Substitutions in an antibody Fv against a heavy metal transporter

A patch rich in glycine and other small residues gives an antibody few large side chains to grip, so the binder has to work with backbone and modest nonpolar surfaces. That is the problem posed by this site on a heavy metal transporter from Pseudomonadota, whose sequence here may be a single domain of the protein. All structures and outcomes below are computed predictions, and no binding has been measured.

Target: MFTLKVSGMTCGGCINAVTRAIQAQDSQAQVQVDLATQLVNLETRLSPELAAQLITDAGFPVSQ

Starting Fv: VH: QVQLVQSGAEVKKPGASVKVSCKAFGYTFTDYVMHWVRQAPGQGLEWVGWILPIDGDTRYAQKFQGRVTMTRDTSISTAYMELSRLRSDDTAVYYCARANLSLGLAFDSWGQGTMVTVSS VL: DIQMTQSPSSVSASVGDRVTIACQASQYVDNFLNWYQQRPGKAPQLLIYKVSSLHSGVPSRFSGSGSGTDFTLTINSLQPEDFATYYCQQGYDIPFTFGGGTKLEIK

A model of the two together, with the target as the first chain:
């Protein structure tokens, strides 16, 4: 389990887009998006680096 | 008990500004997005925008962009909405409302409302 | 912007009646569809979230259904305290938008 700080997430549609970006590469990933803190908590076999790239590619910049 | 308590009614002239406060009780202020929604007399609900209390980031509905400023003071768990260059069609009750992520981003707690009357 | 169209705008009904209120989104909103009740002079209160889930303390005579763009609020066996205005609201995309409201009046 790890956590990424993400920006630009504003609504239910954003939650869905981030979740789909991860689950397309790990269908068993558990994705919890918190809009109030802009954090994404991940239970996944993807590396943090790949997960961050997938979320960034979906349109949501990830910070360190 | 979660509670949002807003500042009192305001009467303003066209061209003035108004700042409404919303103090949060009974929960961790920085854990929830705060929204502002208004309702003109006899009319429906209109979303104004939201603020992230943790860092102060905001989003406004396009029609208010440039006239609304939302701020907060985390040390007193209080959100603010300021609306400038008031005109008569800004007459409304202004509500703060807390969004709850586990409830589908529904507004699960609302302030009592602040009546803002704009009249010449 | 996602427009939310409610119908009817008002309804007259008697205690004990069954009432349905429709809400249509102009675009897909998934399950980010919520319902609020507003009594005269009061703030809105959350009634149903995620289409069909009853908020804490809401009586079981209220139910919600629908998917995607078409949603319904149903009140079975109307009670005197149910005479209020009802709003649907989408949380899928900003600006978050509300239906125009349905005023439920006693006949």
């Amino acid at each position: 389990m790890f956590t990424l700080k993400v920006s630009g997430m504003t609504c239910g549609g954003c939650i869905n887009a981030v979740t789909r970006a991860i689950q397309a590469q790990d269908s068993q990933a558990q994705v919890q998006v918190d809009l109030a803190t802009q954090l994404v908590n991940l239970e996944t076999r993807l590396s943090p680096e790949l997960a961050a790239q997938l979320i960034t590619d979906a349109g949501f910049p990830v910070s360190q | 008990q979660v509670q949002l308590v807003q500042s009192g009614a305001e009467v303003k002239k066209p061209g003035a500004s108004v700042k409404v406060s919303c103090k949060a009780f009974g929960y961790t202020f920085t854990d929830y997005v705060m929204h502002w929604v208004r309702q003109a007399p006899g009319q429906g609900l209109e979303w104004v925008g939201w603020i992230l209390p943790i860092d102060g980031d905001t989003r406004y509905a396009q029609k208010f962009q440039g006239r609304v400023t939302m701020t907060r003071d985390t040390s007193i768990s209080t959100a603010y909405m300021e609306l400038s260059r008031l005109r008569s069609d800004d007459t409304a009750v202004y509500y703060c409302a807390r969004a709850n992520l586990s409830l589908g981003l529904a507004f699960d707690s609302w302030g009592q409302g602040t009546m803002v009357t704009v009249s010449s | 912007d996602i427009q939310m169209t409610q119908s009817p705008s008002s309804v007259s009904a008697s205690v004990g009646d069954r009432v349905t209120i429709a809400c249509q989104a102009s675009q897909y909103v998934d399950n980010f569809l919520n319902w609020y009740q507003q009594r005269p002079g009061k703030a809105p209160q959350l009634l149903i979230y995620k289409v069909s889930s009853l908020h804490s303390g809401v009586p079981s005579r209220f139910s919600g259904s629908g998917s995607g763009t078409d949603f319904t609020l149903t009140i079975n066996s109307l009670q005197p305290e149910d005479f209020a205005t009802y709003y649907c609201q989408q949380g899928y995309d900003i600006p978050f938008t509300f239906g125009g409201g349905t005023k439920l009046e006693i006949k």

Binder residues carry H: for the heavy chain or L: for the light chain, and residues without a prefix belong to the target. Numbering is sequential along each chain and follows no antibody scheme.

In the starting model, CDR-L3 lies along the target stretch from T10 to G13, where a loop enters a helix. The backbones of L:G91 and L:Y92 hydrogen-bond to those of G12 and G13, while L:I94 meets T10 and L:F96 meets C11. CDR-L1 reaches G12 and N16. The heavy chain also touches T10 and C11, and covers a second stretch from D34 to Q38, with H:I54 against T37 and H:L52 against Q38. This design is the first running best.

Step 1 combines H:L101->M in CDR-H3 with L:F32->N in CDR-L1. The leucine rests against D34 and the phenylalanine against G12. The pair is predicted to be severely damaging and is dropped. The variant has no reliable placement on the target, so its contacts cannot be read. Losing a flat ring over a glycine is a plausible cost, but the methionine could also be responsible.

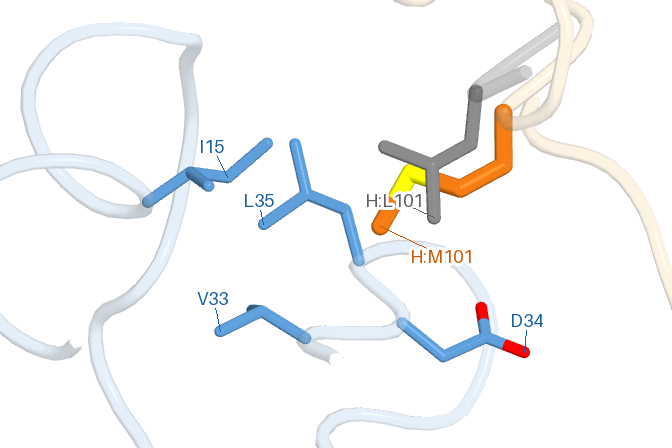
H:L101->M is shown with the variant laid onto the earlier pose, the old side chain in gray, the new one in orange, and target I15, V33, D34 and L35 in blue. Throughout, dashed lines are the polar contacts of just the one model drawn; the discussion ignores those that don't recur across predictions.

Step 2 makes H:Y32->H in CDR-H1 and L:Y92->E in CDR-L3. The heavy-chain tyrosine only grazes A36, whereas the light-chain tyrosine lies across G12 and G13. The variant ranks about level with the running best, which stays. Histidine still grazes A36, and glutamate gives up the packing but keeps the backbone hydrogen bond to G13, which may be enough to hold the loop in place.

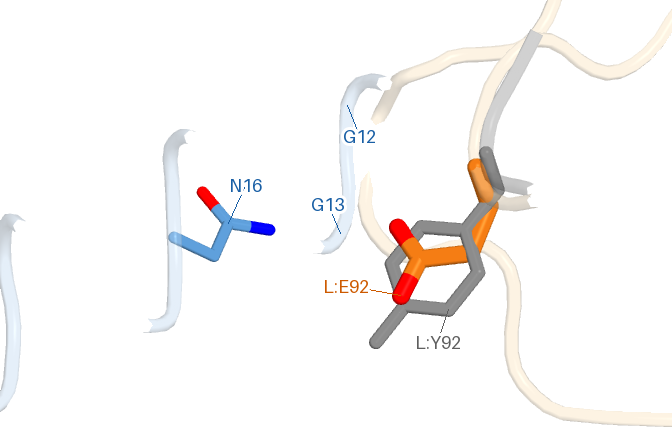
L:Y92->E is shown beside target G12, G13 and N16.

Step 3 takes L:Y92->E alone, removing the ring that covers G12 and G13. It is predicted to be tolerated, with no real change in rank, and is not carried forward. Again the backbone bond to G13 survives. The ring therefore seems dispensable in this background, at least when glutamate replaces it.

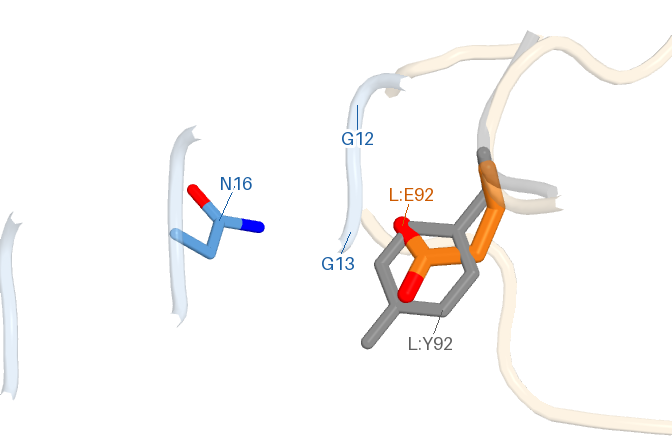
Target G12, G13 and N16 are drawn around L:Y92->E.

Step 4 is H:R59->S in CDR-H2, where the arginine leans on T10. The design ranks lower and is set aside. Its pose is uncertain, but serine is probably too short to supply the contact that the long arginine side chain makes with the threonine.

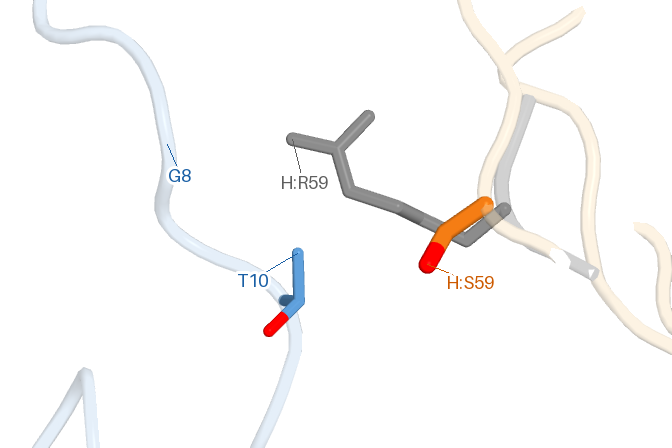
H:R59->S is shown with target G8 and T10.

Step 5 tests H:Y32->H by itself, at the fringe of the interface near A36. The substitution is predicted to be tolerated, and the running best is unchanged. Histidine touches A36 as lightly as tyrosine does, which suggests that the choice between these rings matters little here.

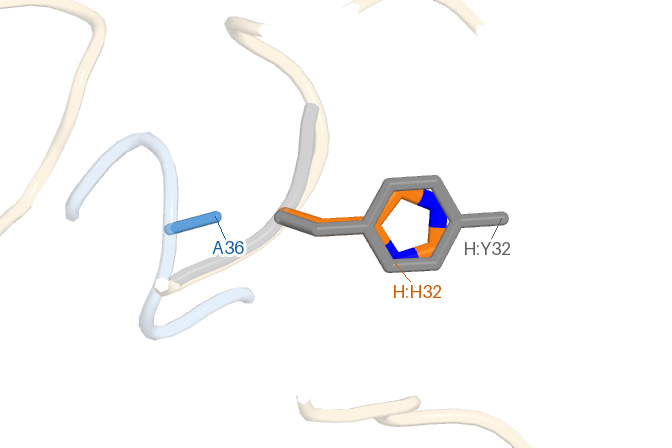
H:Y32->H is shown next to target A36.

Step 6, L:Y92->K, puts a flexible, positively charged side chain in place of the ring over G12 and G13. It ranks far lower and is discarded. No dependable pose emerges. Since glutamate is tolerated here, loss of the ring cannot be the whole explanation. The sign of the charge may matter, although the contacts do not show why.

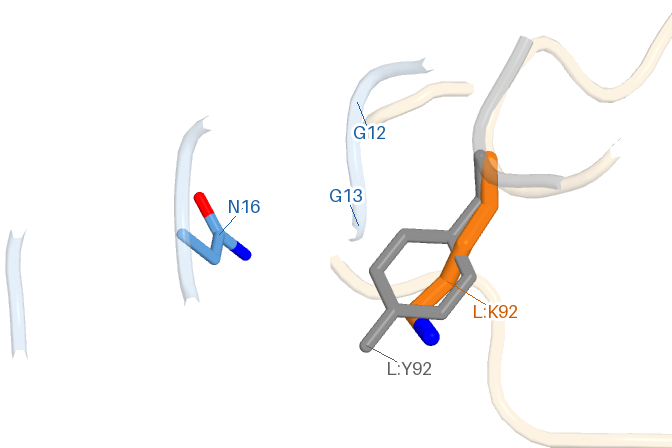
L:Y92->K is shown near target G12, G13 and N16, with the variant laid onto the earlier pose.

Step 7 pairs L:F32->L with L:Y92->H. Both original rings touch G12, and the tyrosine also covers G13. This combination is predicted to be strongly damaging and is not kept. The model cannot settle on a binding arrangement. Smaller side chains may leave the glycines poorly covered, but the share of each substitution is unknown.

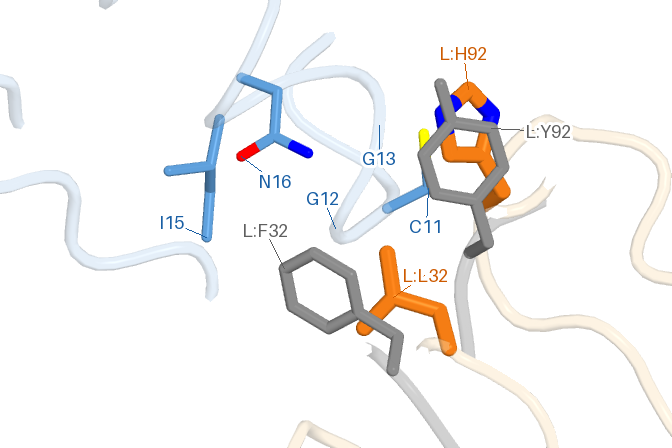
L:Y92->H and L:F32->L are shown with target C11, G12, G13, I15 and N16.

Step 8 introduces H:L105->F in CDR-H3 and L:G91->A in CDR-L3. The leucine sits against C11 and L35, and the glycine bonds through its backbone to G12. The result ranks lower, so the running best stands. Its contacts are too uncertain to describe. Both substitutions add bulk where the proteins approach closely, making crowding by either one a reasonable guess.

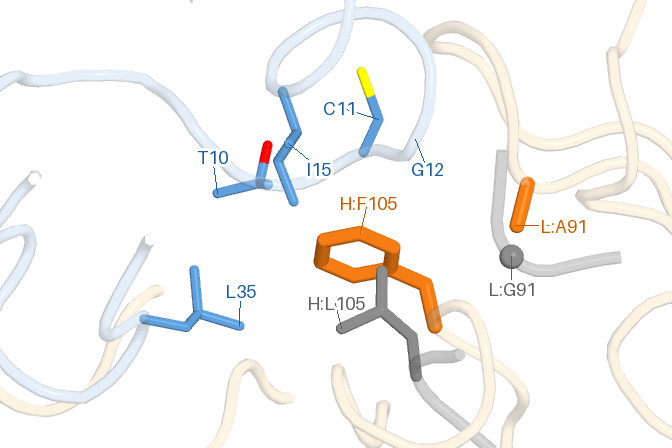
H:L105->F and L:G91->A are shown among target T10, C11, G12, I15 and L35.

Step 9 is L:Y92->S, which trades the ring on G12 and G13 for a small polar side chain. It is predicted to be highly damaging and is rejected. The variant lacks a trustworthy pose. Serine has the same backbone groups as tyrosine, so the ability to bond to G13 appears insufficient without a suitable side chain.

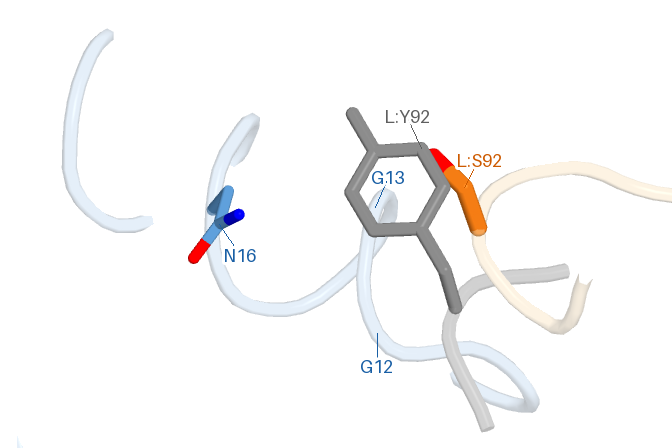
L:Y92->S is shown facing target G12, G13 and N16.

Step 10 makes H:W50->Q in CDR-H2, where the tryptophan presses against T10. The variant ranks higher and becomes the running best. Glutamine only brushes T10, so added contact does not explain the gain. Perhaps the bulky indole constrains how the target loop sits, and a slimmer polar side chain eases the fit.

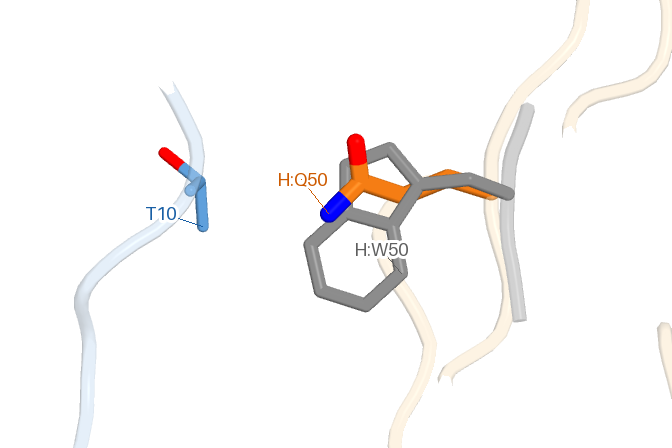
H:W50->Q is shown beside target T10.

Step 11 adds H:L101->N and L:Y92->E to the design carrying H:Q50. In this background the leucine only skims I15, V33, D34 and L35, while the tyrosine still covers G12 and G13. The pair is predicted to be advantageous, and both are carried forward. H:N101 hydrogen-bonds to the target backbone at V33 and L35 and rests against D34, while L:E92 keeps just the backbone bond to G13. Elsewhere, H:L105 and L:F32 gain contact with I15. An amide can both donate and accept hydrogen bonds, which suits exposed backbone and offers a plausible reason for the gain, although the asparagine is not tested alone.

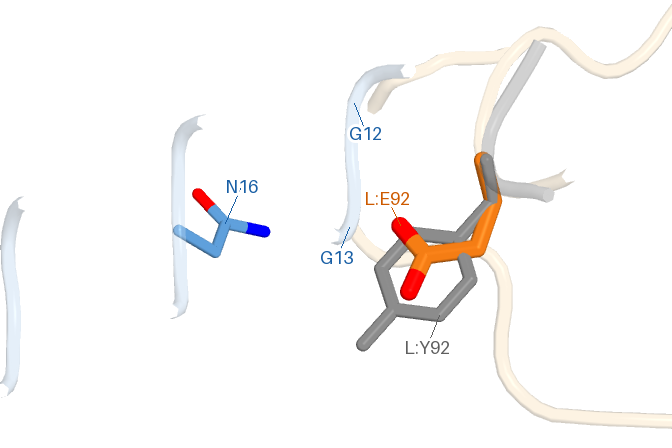
L:Y92->E is shown with target G12, G13 and N16.

Step 12 combines H:G104->N in CDR-H3 with the reversion L:E92->Y. The glycine has no persistent target contact, and the glutamate offers only its backbone bond to G13. This design ranks higher and takes over as the running best. Tyrosine again covers G12 and G13 and retains the bond, while H:N104 makes no lasting contact. The restored packing may help, or asparagine may influence the shape of CDR-H3. Tyrosine and glutamate rank alike in step 3, so the ring cannot simply be given the credit.

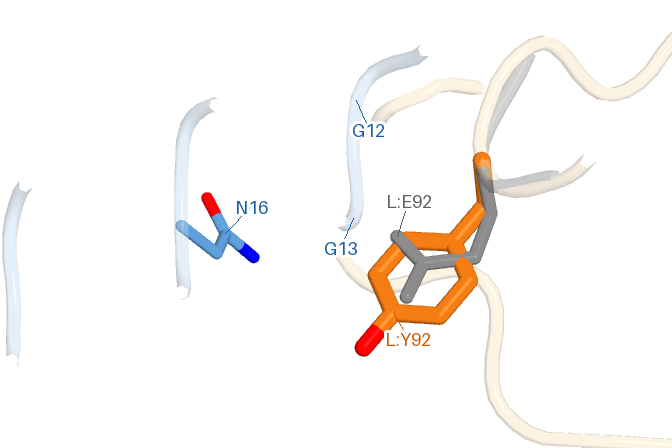
L:E92->Y is shown against target G12, G13 and N16.

Step 13 makes L:D30->L in CDR-L1 together with L:Y92->I. The aspartate hydrogen-bonds to N16, and the tyrosine lies over G12 and G13. The variant ranks far lower and is dropped. It cannot be placed with confidence. Leucine has no side-chain group to bond with N16, and branched isoleucine may fit the glycines poorly, so either could contribute.

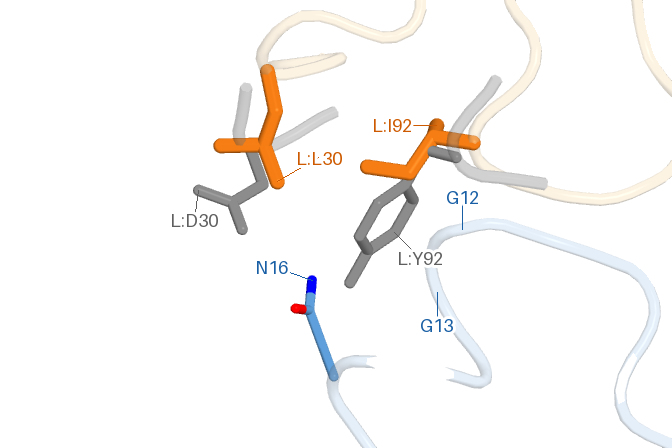
L:Y92->I and L:D30->L are shown near target G12, G13 and N16.

Step 14 joins H:V33->G in CDR-H1 with L:Y92->L. The valine nestles against L35 and A36, and the tyrosine against G12 and G13. Together they are predicted to be severely damaging, and neither is kept. H:G33 loses L35 and scarcely reaches A36. L:L92 keeps the bond and packing at G13 but no longer covers G12. Thinner contact on both target stretches at once probably underlies the fall.

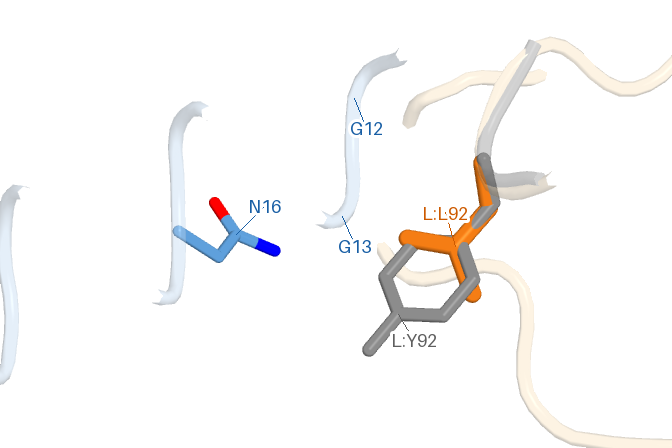
L:Y92->L is shown alongside target G12, G13 and N16.

Step 15 tries H:N101->H with L:Y92->N. The original asparagine bonds to the backbone of target V33 and L35 and touches D34, while the tyrosine covers G12 and G13. The design ranks much lower, leaving the running best in place. Histidine retains only the bond to V33, and L:N92 only the backbone bond to G13. A rigid imidazole may be unable to bridge the backbone as the amide does, though the lost tyrosine packing could matter as well.

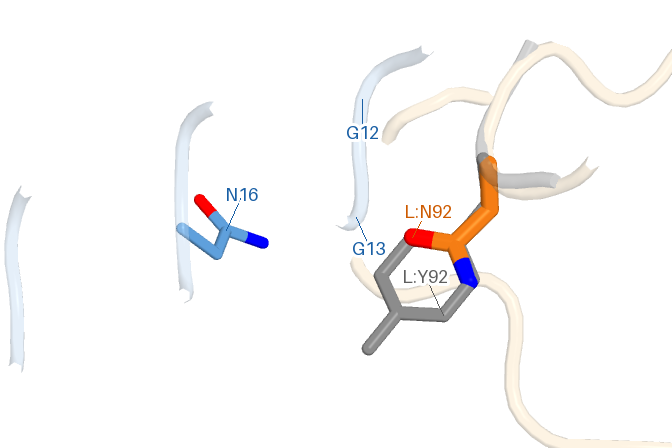
Target G12, G13 and N16 are drawn beside L:Y92->N.

Step 16 makes L:G91->S and L:I94->S in CDR-L3. The glycine bonds to the backbone of G12, and the isoleucine lies against T10. The pair is predicted to be damaging and is not adopted. L:S91 preserves its bond and L:Y92 gains a backbone bond to G12, but L:S94 makes only glancing contact with T10 and C11. The added bond apparently fails to offset the lost nonpolar contact, the cost of replacing glycine, or both.

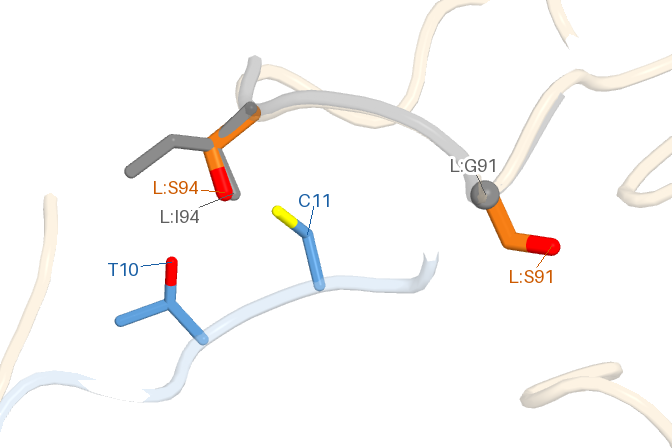
L:G91->S and L:I94->S are shown with target T10 and C11.

The overall best is the design from step 12, which differs from the start by H:W50->Q, H:L101->N and H:G104->N. It ranks far higher than the starting Fv, and its interface is predicted with confidence.

Final Fv: VH: QVQLVQSGAEVKKPGASVKVSCKAFGYTFTDYVMHWVRQAPGQGLEWVGQILPIDGDTRYAQKFQGRVTMTRDTSISTAYMELSRLRSDDTAVYYCARANNSLNLAFDSWGQGTMVTVSS VL: DIQMTQSPSSVSASVGDRVTIACQASQYVDNFLNWYQQRPGKAPQLLIYKVSSLHSGVPSRFSGSGSGTDFTLTINSLQPEDFATYYCQQGYDIPFTFGGGTKLEIK

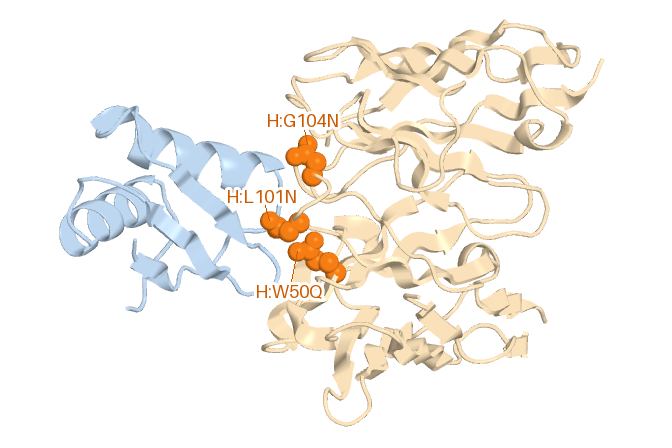
The whole final complex is shown with the target in pale blue, the binder in pale orange, and the side chains that differ from the start as orange spheres.

The predictions favor a binder that hydrogen-bonds to this target's backbone and surrounds those bonds with close packing. At the start of the helix, L:G91 and L:Y92 bond to G12 and G13, the rings of L:F32 and L:Y92 cover the glycine surface, and L:D30 gives N16 a polar partner. Around T10 and C11, the favored set is long or nonpolar side chains at H:R59, L:I94 and L:F96, with glutamine preferred to tryptophan at H:50. Along the second stretch, the small amide of H:N101 bridges the backbone of V33 and L35, while aliphatic H:V33, H:I54 and H:L52 cover L35 through Q38. H:L105 links the two regions by touching C11, I15 and L35. H:N104 belongs to the best design, but its role is unresolved.

The clearest things to avoid are lysine or serine at L:92, where glutamate is tolerated, and serine at H:59. On the less direct evidence of paired substitutions, the predictions also disfavor removing the ring at L:32, making L:30 nonpolar, shrinking H:V33 or L:I94, and enlarging L:G91, H:N101 or H:L105.